# Reading a nanobody interface on a cytochrome P460 domain

The surface covered by this nanobody combines a glycine-rich loop, several arginines, and a nearby helix bearing a phenylalanine and an aspartate. It belongs to our target, a cytochrome P460 domain-containing protein from Pseudomonadota.

Target sequence: MTTRLLLSAAAIAVSASAAYADGHACTFDAEIPDFTQEQIDALYECVRDELPAAYGAGDNEVAAVYREWEAAATGPAAPGFHGGRFLNTFVNETGYAEYIRYEDDDEAFEMPVGTVIAKESYTLRDNAPRIGPLFIMTRGETADYPDTDGWIYSAVQPNGDPMGISQSFCHDCHGGFSFSDSLGYPAFEVRLGE

Starting nanobody: QVQLVESGGGLVQAGGSLRLSCAASGFIVSIDLAHWYRQAPGKEREWVAAISTGGGYTHYADSVKGRFTISRDNAKNTVYLQMNSLKPEDTAVYYCNVLAEDDDDLLGEYWGQGTQVTVSA

Predicted structure:
């Protein structure tokens, strides 16, 4: 029963039947903005193992280890500013306890130096799951990175290569979160502690 | 090769309007997050507006709020900046700056070449 059920059980039919990967529905007859959390989670199962493998195809050190970190949410969040992509957030030991307080009302708040946040991304396009970049924020000393309020931005492509993206591209938006040390936390619905 | 082409600039009197376009061509499947920047002679480049991939989230510099509207047409891979109530201080070269996806699902940052906007008193 569960031998194949968890991979392709008929009754689970998360409303999709066109294509399966690893026993989960991997396509849906819904537009991204209309996905339920159940559909977001189901699509994630189709790429869960592929995400770290894809990012790990290159030499990025965060890509190699971030899945050993604690997840900073109950699951992937509905899209926000990272364009139609669902995001699942991981935070290293240095930052985890502070991150999951979801502080957003203190302009003096700063994450501990050495915090690394990694966000997996994925979507549904052309009726197939698509892996997006691993987005990475690394906290340094504010005095060392004054133009980005202490943050260093990077990303790893789905093929393991670094993504060529400027610090200002990322921080021109993130700098607006000044009451949370430039952090855009996961959507409220997936935050831990509720 | 990816090309971003801005158009719609020109000479206009104060109080007038212009609509800028930024169209992607080449191997681009879609424009992701997009910004408009501007640079006046002798000044540093300044951020003007941003729009999310779906168009549901927009953000503006204080100097243009209420006068400029960023929008997009994803079917045409084009981002727009509607500029109303133009002032002489809006005179600048306007650039689009986008995160865009190619046909191998790889994202990259691209800049257009710019379009001149001149607002006369």
């Amino acid at each position: 029963m569960t031998t194949r059920l968890l991979l392709s059980a008929a009754a689970i039919a998360v409303s999709a039947s066109a294509a399966y990967a690893d026993g989960h529905a991997c396509t849906f007859d819904a537009e991204i903005p209309d996905f339920t959390q159940e559909q977001i989670d189901a699509l994630y199962e189709c790429v869960r193992d592929e995400l770290p493998a894809a990012y790990g195809a290159g030499d990025n050190e965060v890509a190699a280890v971030y899945r050993e970190w604690e997840a900073a949410a109950t699951g992937p969040a509905a899209p926000g500013f990272h364009g139609g992509r669902f995001l699942n957030t991981f935070v290293n030991e240095t930052g985890y306890a502070e991150y999951i307080r979801y502080e957003d009302d203190d302009e003096a708040f700063e994450m501990p130096v050495g915090t690394v946040i990694a966000k997996e991304s994925y979507t549904l396009r052309d009726n197939a799951p698509r892996i997006g970049p691993l987005f990475i924020m690394t906290r340094g000393e504010t005095a060392d990175y004054p133009d980005t309020d202490g943050w260093i931005y990077s990303a790893v492509q789905p093929n393991g290569d670094p993504m060529g993206i400027s610090q200002s591209f990322c921080h021109d938006c993130h700098g607006g979160f000044s009451f949370s040390d430039s952090l855009g936390y996961p959507a409220f619905e997936v935050r831990l502690g509720e | 090769q990816v090309q971003l082409v801005e158009s719609g600039g020109g000479l206009v009197q104060a109080g007038g309007s212009l609509r800028l376009s930024c169209a992607a061509s080449g191997f681009i499947v879609s424009i992701d997050l997009a910004h408009w920047y501007r640079q006046a002679p002798g000044k540093e480049r300044e951020w003007v507006a941003a729009i999310s991939t779906g168009g549901g989230y927009t953000h503006y510099a204080d100097s243009v709020k209420g006068r400029f509207t960023i929008s997009r047409d994803n079917a045409k891979n084009t981002v727009y900046l509607q500029m109303n109530s133009l002032k002489p201080e809006d005179t600048a070269v306007y650039y689009c700056n986008v995160l865009a996806e190619d046909d191998d699902d790889l994202l990259g940052e691209y800049w257009g070449q710019g379009t001149q906007v001149t607002v006369s008193a």

Nothing here is measured in a lab: structures and outcomes alike are computer predictions. Each variant is built on and compared with the working design, the best so far. Numbering runs sequentially along each chain, without an antibody scheme. All replacements are in the binder, and each contact names the binder's residue first and its target partners second.

## 1. D32F and L99I

Problem: Asp32 in CDR1 forms a salt bridge with the target's Arg85, while Leu99 in CDR3 rests against Met163, Ile165 and Phe169. Is the predicted effect of D32F with L99I beneficial, detrimental or neutral?

Solution: Detrimental, so the starting design stays. Ile99 keeps the same partners, and Phe32 lies against His82, Gly83, Arg85 and Phe135. That packing may not repay the lost charge pair, though isoleucine's different branching could also matter.

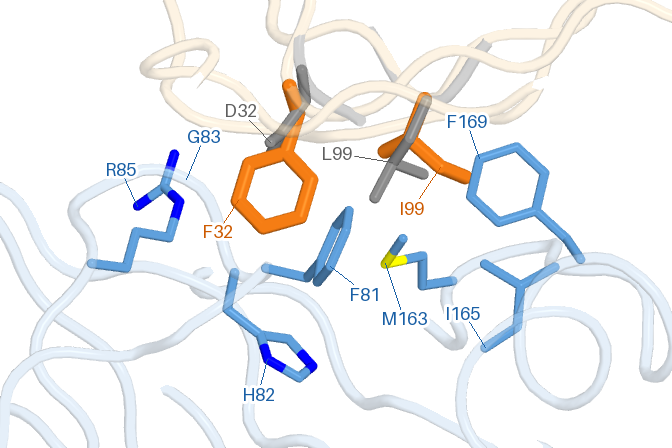
D32F and L99I near the target's Arg85 and Phe169, with old side chains gray, new ones orange and target residues blue. In every panel, a dashed line is a polar contact in that particular model; a bond that most other predictions lack is treated as absent in the text.

## 2. S52A and L106Q

Problem: Ser52 in CDR2 touches the target's Phe81, and Leu106 in CDR3 touches Gln157. Should we expect gain, loss or no change from S52A with L106Q?

Solution: Gain, and this variant becomes the working design. Both positions keep their partners, so the contacts leave the result unexplained. Alanine plausibly suits an aromatic neighbour, and glutamine a polar one.

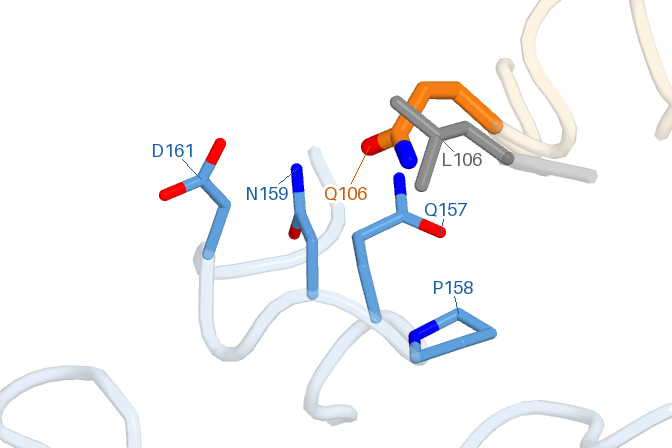
L106Q beside the target's Gln157, Pro158 and Asn159.

## 3. D32P and L99N

Problem: Asp32 pairs with the target's Arg85, and Leu99 sits on the hydrophobic patch of Met163, Ile165 and Phe169. Does D32P with L99N sacrifice predicted binding strength?

Solution: Yes, a great deal, and we discard it. The binder can no longer be placed reliably on the target. Proline removes a charge and constrains the backbone, while asparagine is polar where the patch is oily. Either could be responsible.

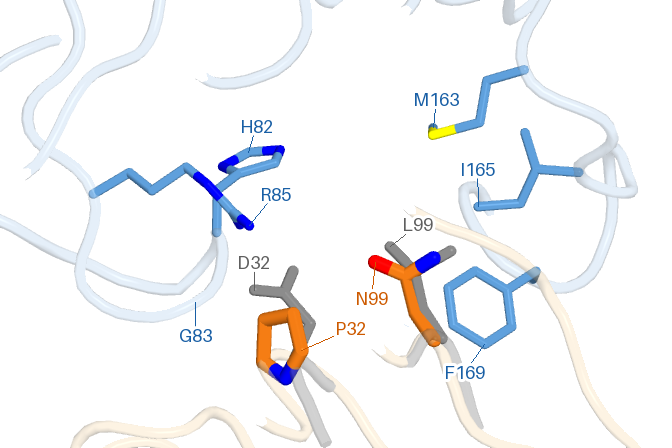
D32P and L99N with the target's Arg85, Met163, Ile165 and Phe169.

## 4. Y57F and L99W

Problem: Tyr57 in CDR2 leans on the target's Phe81, and Leu99 on the hydrophobic patch. If we make Y57F and L99W, do we lose predicted affinity?

Solution: Yes, it falls sharply, so neither is kept. Phe57 shifts to Pro79, and the binder's His59 meets Phe81. Trp99 still covers the patch, but Glu101 loses its salt bridge to Arg85, and His35 and Glu109 lose hydrogen bonds to the target backbone. The large ring may be displacing its neighbours.

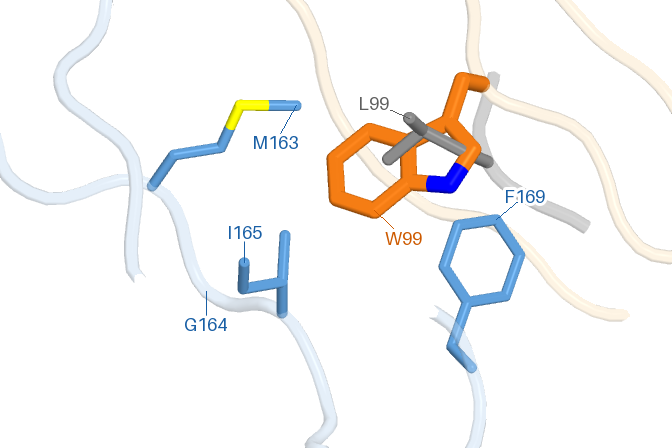
L99W beside the target's Met163, Ile165 and Phe169.

## 5. D32N and N97H

Problem: Asp32 bridges to the target's Arg85, and Asn97 in CDR3 touches Phe169. Which label fits the prediction for D32N with N97H: beneficial, detrimental or neutral?

Solution: Strongly detrimental, and the working design stands. Asn32 touches Gly83 and hydrogen-bonds to Arg85, while His97 stays against Phe169. A neutral amide may be a poor substitute for a charge, or histidine may crowd its site.

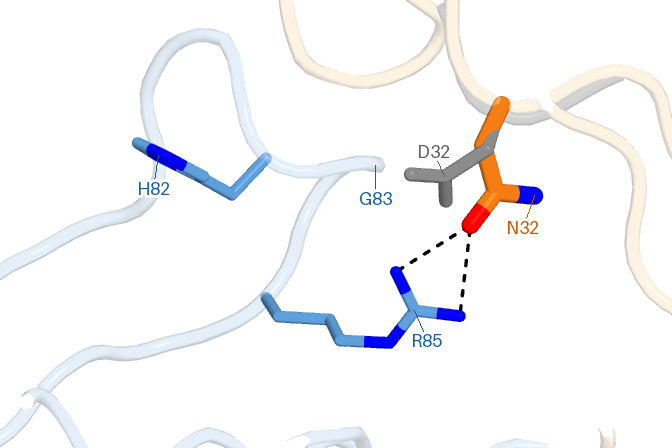
D32N beside the target's His82, Gly83 and Arg85.

## 6. D32T and E101D

Problem: Asp32 and CDR3's Glu101 both form salt bridges with the target's Arg85, and Glu101 also reaches Arg125. Is gain, loss or no change predicted for D32T with E101D?

Solution: Loss, so we set it aside. The shorter Asp101 retains both bridges, but Thr32 only touches Gly83. Elsewhere, Leu33 and His59 meet Phe81, while Leu107 leaves Met163. The missing charge at binder position 32 is a likely contributor.

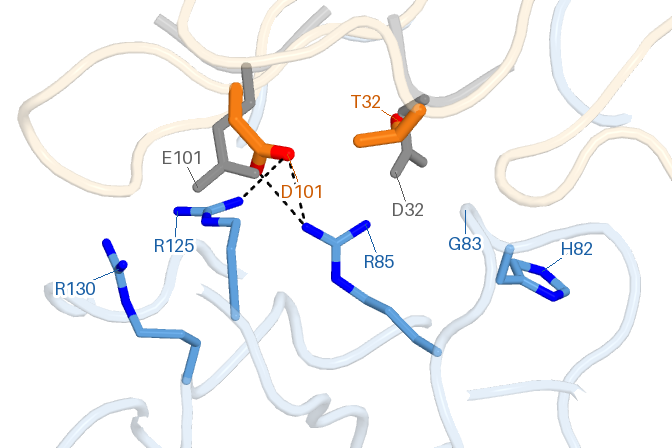
D32T and E101D near the target's Gly83, Arg85 and Arg125.

## 7. D32Y and L33I

Problem: Asp32 pairs with the target's Arg85, and its CDR1 neighbour Leu33 contacts Phe169. Does D32Y with L33I sacrifice modelled binding strength?

Solution: Yes, and it is dropped. Ile33 still contacts Phe169. Tyr32 hydrogen-bonds to the backbone of His82 and lies against His82, Gly83, Arg85 and Phe135. Again, a well-surrounded ring seems unable to stand in for the acid.

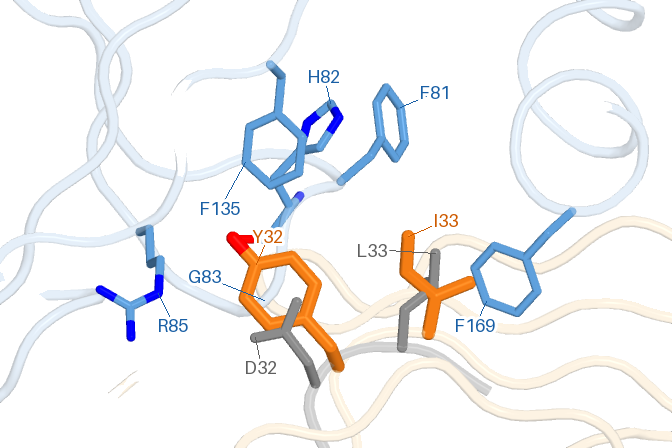
D32Y and L33I near the target's His82, Arg85, Phe135 and Phe169.

## 8. L33I and H35V

Problem: Leu33 and His35 in CDR1 both touch the target's Phe169, and His35 hydrogen-bonds to its backbone. If we make L33I and H35V, should we expect to lose affinity?

Solution: No, predicted affinity is about level, and the working design stays. Val35 touches Phe169 without the hydrogen bond, while Ile33 reaches Phe81 and His82 as well as Phe169. Added packing may offset the lost bond. Tolerance of L33I here also casts suspicion on D32Y in variant 7.

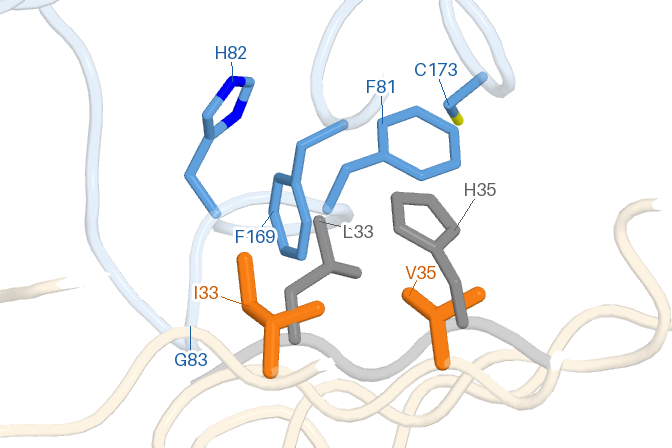
L33I and H35V near the target's Phe81, His82 and Phe169.

## 9. D32G and V98I

Problem: Asp32 bridges to the target's Arg85, whereas Val98 in CDR3 only grazes Phe169. Is D32G with V98I predicted to be beneficial, detrimental or neutral?

Solution: Severely detrimental, so neither is kept. No dependable bound arrangement emerges. Glycine removes the acid and may loosen CDR1, although the larger isoleucine could also disturb CDR3.

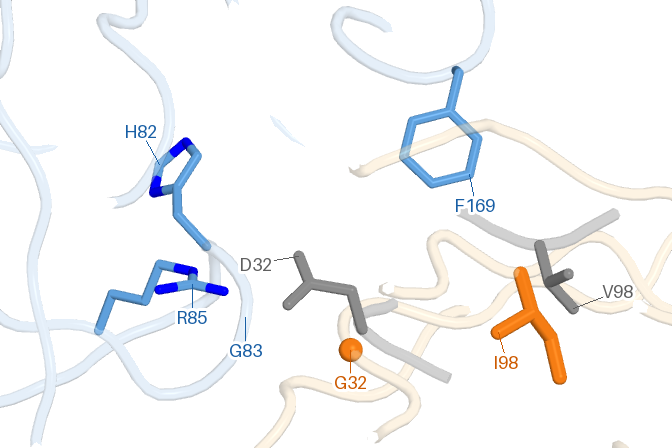
D32G and V98I with the target's Gly83, Arg85 and Phe169.

## 10. A52P and V98T

Problem: Ala52 rests on the target's Phe81, and Val98 brushes Phe169. Do we expect gain, loss or no change from A52P with V98T?

Solution: Loss, and the working design stands. Both contacts persist, Glu101 adds a salt bridge to Arg130, and Glu109 adds a backbone hydrogen bond with Gly164. The contacts do not explain the decline; the cost may lie in the binder's own shape.

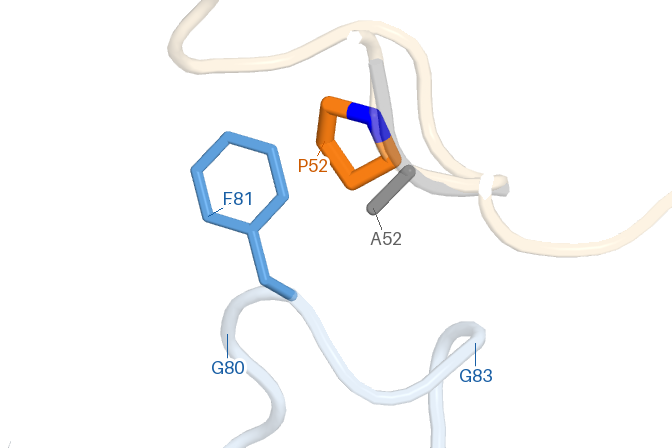
A52P beside the target's Gly80, Phe81 and Gly83.

## 11. S30K and T53A

Problem: Ser30 in CDR1 skims the target's Arg125, and Thr53 in CDR2 skims Gly83 and Gly84. Does S30K with T53A sacrifice predicted binding strength?

Solution: No, it is roughly preserved, but the variant is not adopted. Lys30 hydrogen-bonds to the backbone of Gly83, Ala53 settles against that glycine, and Gln106 hydrogen-bonds to Asn159. These additions seem to bring little net benefit.

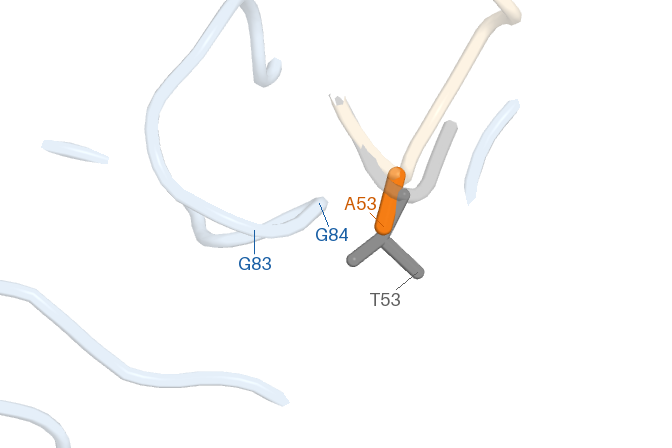
T53A beside the target's Gly83 and Gly84.

## 12. G54I and D103P

Problem: Gly54 in CDR2 has slight contact with the target's Gly84, and Asp103 in CDR3 has no consistent partner. If we make G54I and D103P, do we lose predicted affinity?

Solution: No, we gain it, and this becomes the working design. Ile54 nestles against the target's Ile32, Pro33, Gly83 and Gly84, while Pro103 just brushes Arg130. Val29 now meets Arg125, Leu33 meets Phe81, and Gln106 hydrogen-bonds to Asn159. Isoleucine probably fills unused nonpolar space and proline may steady CDR3, but their shares cannot be separated.

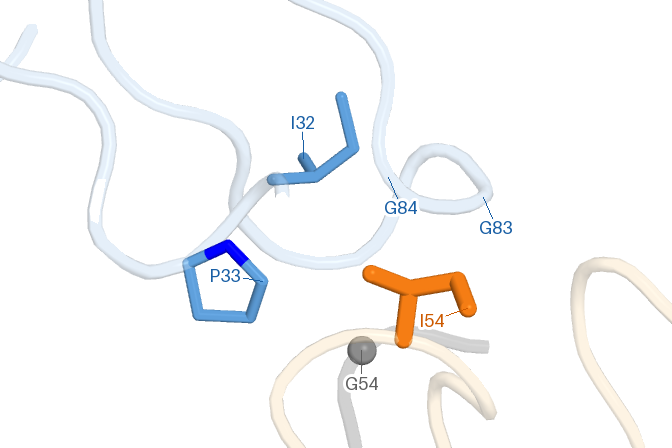
G54I beside the target's Ile32, Pro33, Gly83 and Gly84.

## 13. G55L and L99Y

Problem: Gly55 in CDR2 grazes the target's Pro33, and Leu99 now rests on Ile165 and Phe169. Is the prediction for G55L with L99Y beneficial, detrimental or neutral?

Solution: Heavily detrimental, so we discard it. Leu55 reaches Pro33, Pro79 and Gly80, and Tyr99 adds Met163. However, Val29 leaves Arg125, and His35 loses its hydrogen bond to Phe169, as it did alongside Trp99. A ring at binder position 99 may be too bulky, or CDR2 may need glycine's flexibility.

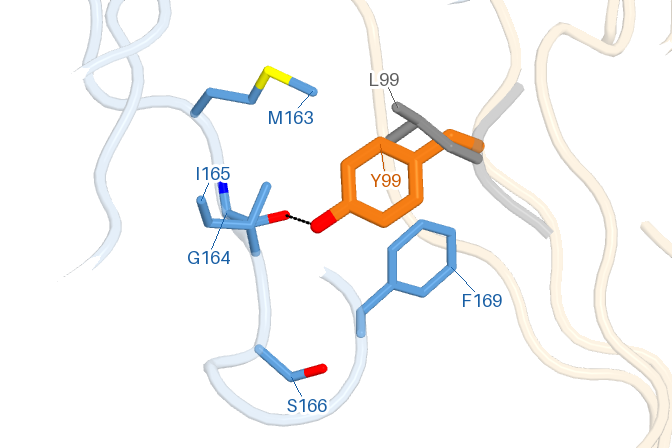
L99Y beside the target's Met163, Ile165 and Phe169.

## 14. G55A and L107K

Problem: Gly55 grazes the target's Pro33. Leu107 in CDR3 lies against Arg85, Pro133 and Met163, with a backbone hydrogen bond to Gln157. Is gain, loss or no change expected from G55A with L107K?

Solution: A large loss, and neither is kept. Ala55 only skims Pro33 and Gly80. Lys107 retains leucine's contacts but brings positive charge close to the target's Arg85 and Arg125. Glu109 gains contact with Ile165, and Val29 leaves Arg125. Repulsion is a likely cause, though losing glycine may contribute.

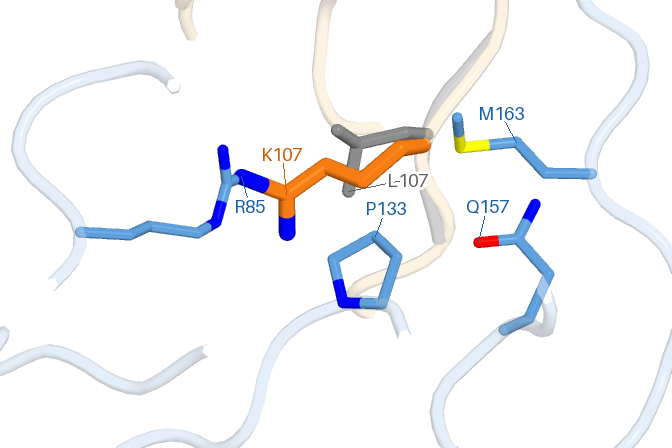
L107K near the target's Arg85, Pro133, Gln157 and Met163.

## 15. T58I and L107A

Problem: Thr58 in CDR2 brushes the target's Phe81, while Leu107 contacts Arg85, Pro133, Met163 and the backbone-bonded partner Gln157. Does T58I with L107A sacrifice computed binding strength?

Solution: No, it is about the same, and the working design stays. Ile58 has no lasting partner, and Ala107 keeps only its backbone bond to Gln157. Glu101 now presses against Arg85 and Glu109 against Ile165, while Ile54 leaves Gly83 and Leu99 leaves Ile165. Leu107's bulk appears dispensable, suggesting that lysine's charge mattered more than leucine's absence in variant 14.

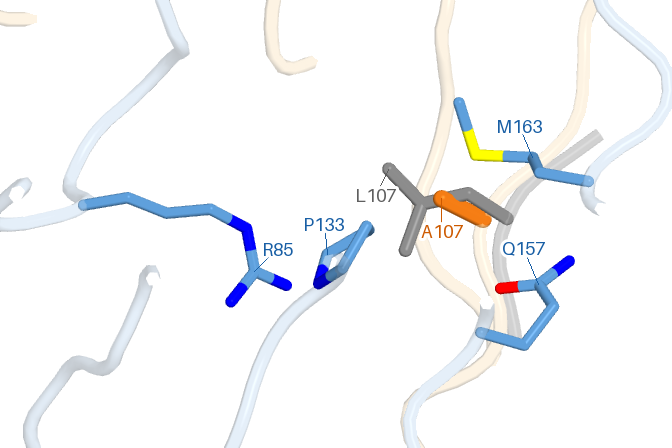
L107A near the target's Arg85, Pro133, Gln157 and Met163.

## The resulting design

The best design is variant 12, carrying S52A, G54I, D103P and L106Q. It is predicted to be far better than the start, with a confidently modelled interface.

Final sequence: QVQLVESGGGLVQAGGSLRLSCAASGFIVSIDLAHWYRQAPGKEREWVAAIATIGGYTHYADSVKGRFTISRDNAKNTVYLQMNSLKPEDTAVYYCNVLAEDPDDQLGEYWGQGTQVTVSA

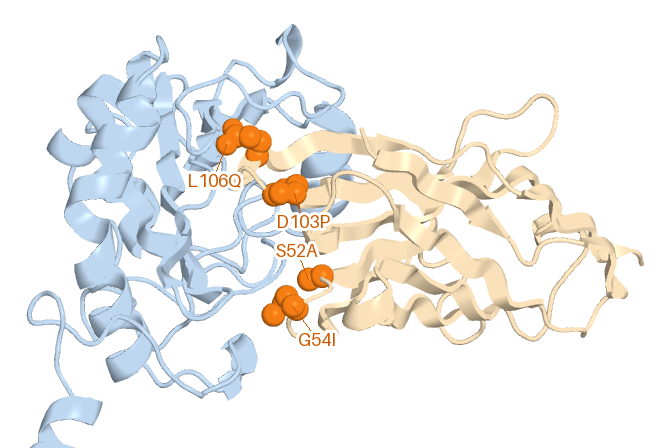
The final complex, with the target pale blue, the binder pale orange and side chains that differ from the start as orange spheres.

## What this target wants

The predictions favor acids facing the target's arginines: Asp32 at Arg85, Glu101 at Arg85 and Arg125, and Asp105 at Arg125 and Arg130. Every variant replacing Asp32 fares worse, although each carries a second replacement.

Around the target's Phe169, they favor moderate side chains such as Leu33, Asn97 and especially Leu99. Along the glycine-rich loop, the best design places small Ala52 and aromatic Tyr57 at Phe81, and hydrophobic Ile54 by the target's Ile32 and Pro33. Polar Gln106 meets Asn159, and proline is accommodated at binder position 103. Tyr37 and Trp47 at Asp172 and Glu109 at Ser166 complete the interface, though these, like Asp105, are never varied.

Since replacements come in pairs, the cautions are inferences. The predictions argue against removing the binder's acid at 32, putting an aromatic ring at 99, adding positive charge at 107, or replacing Gly55 or Val98. Extra contacts alone do not reliably signal a better design.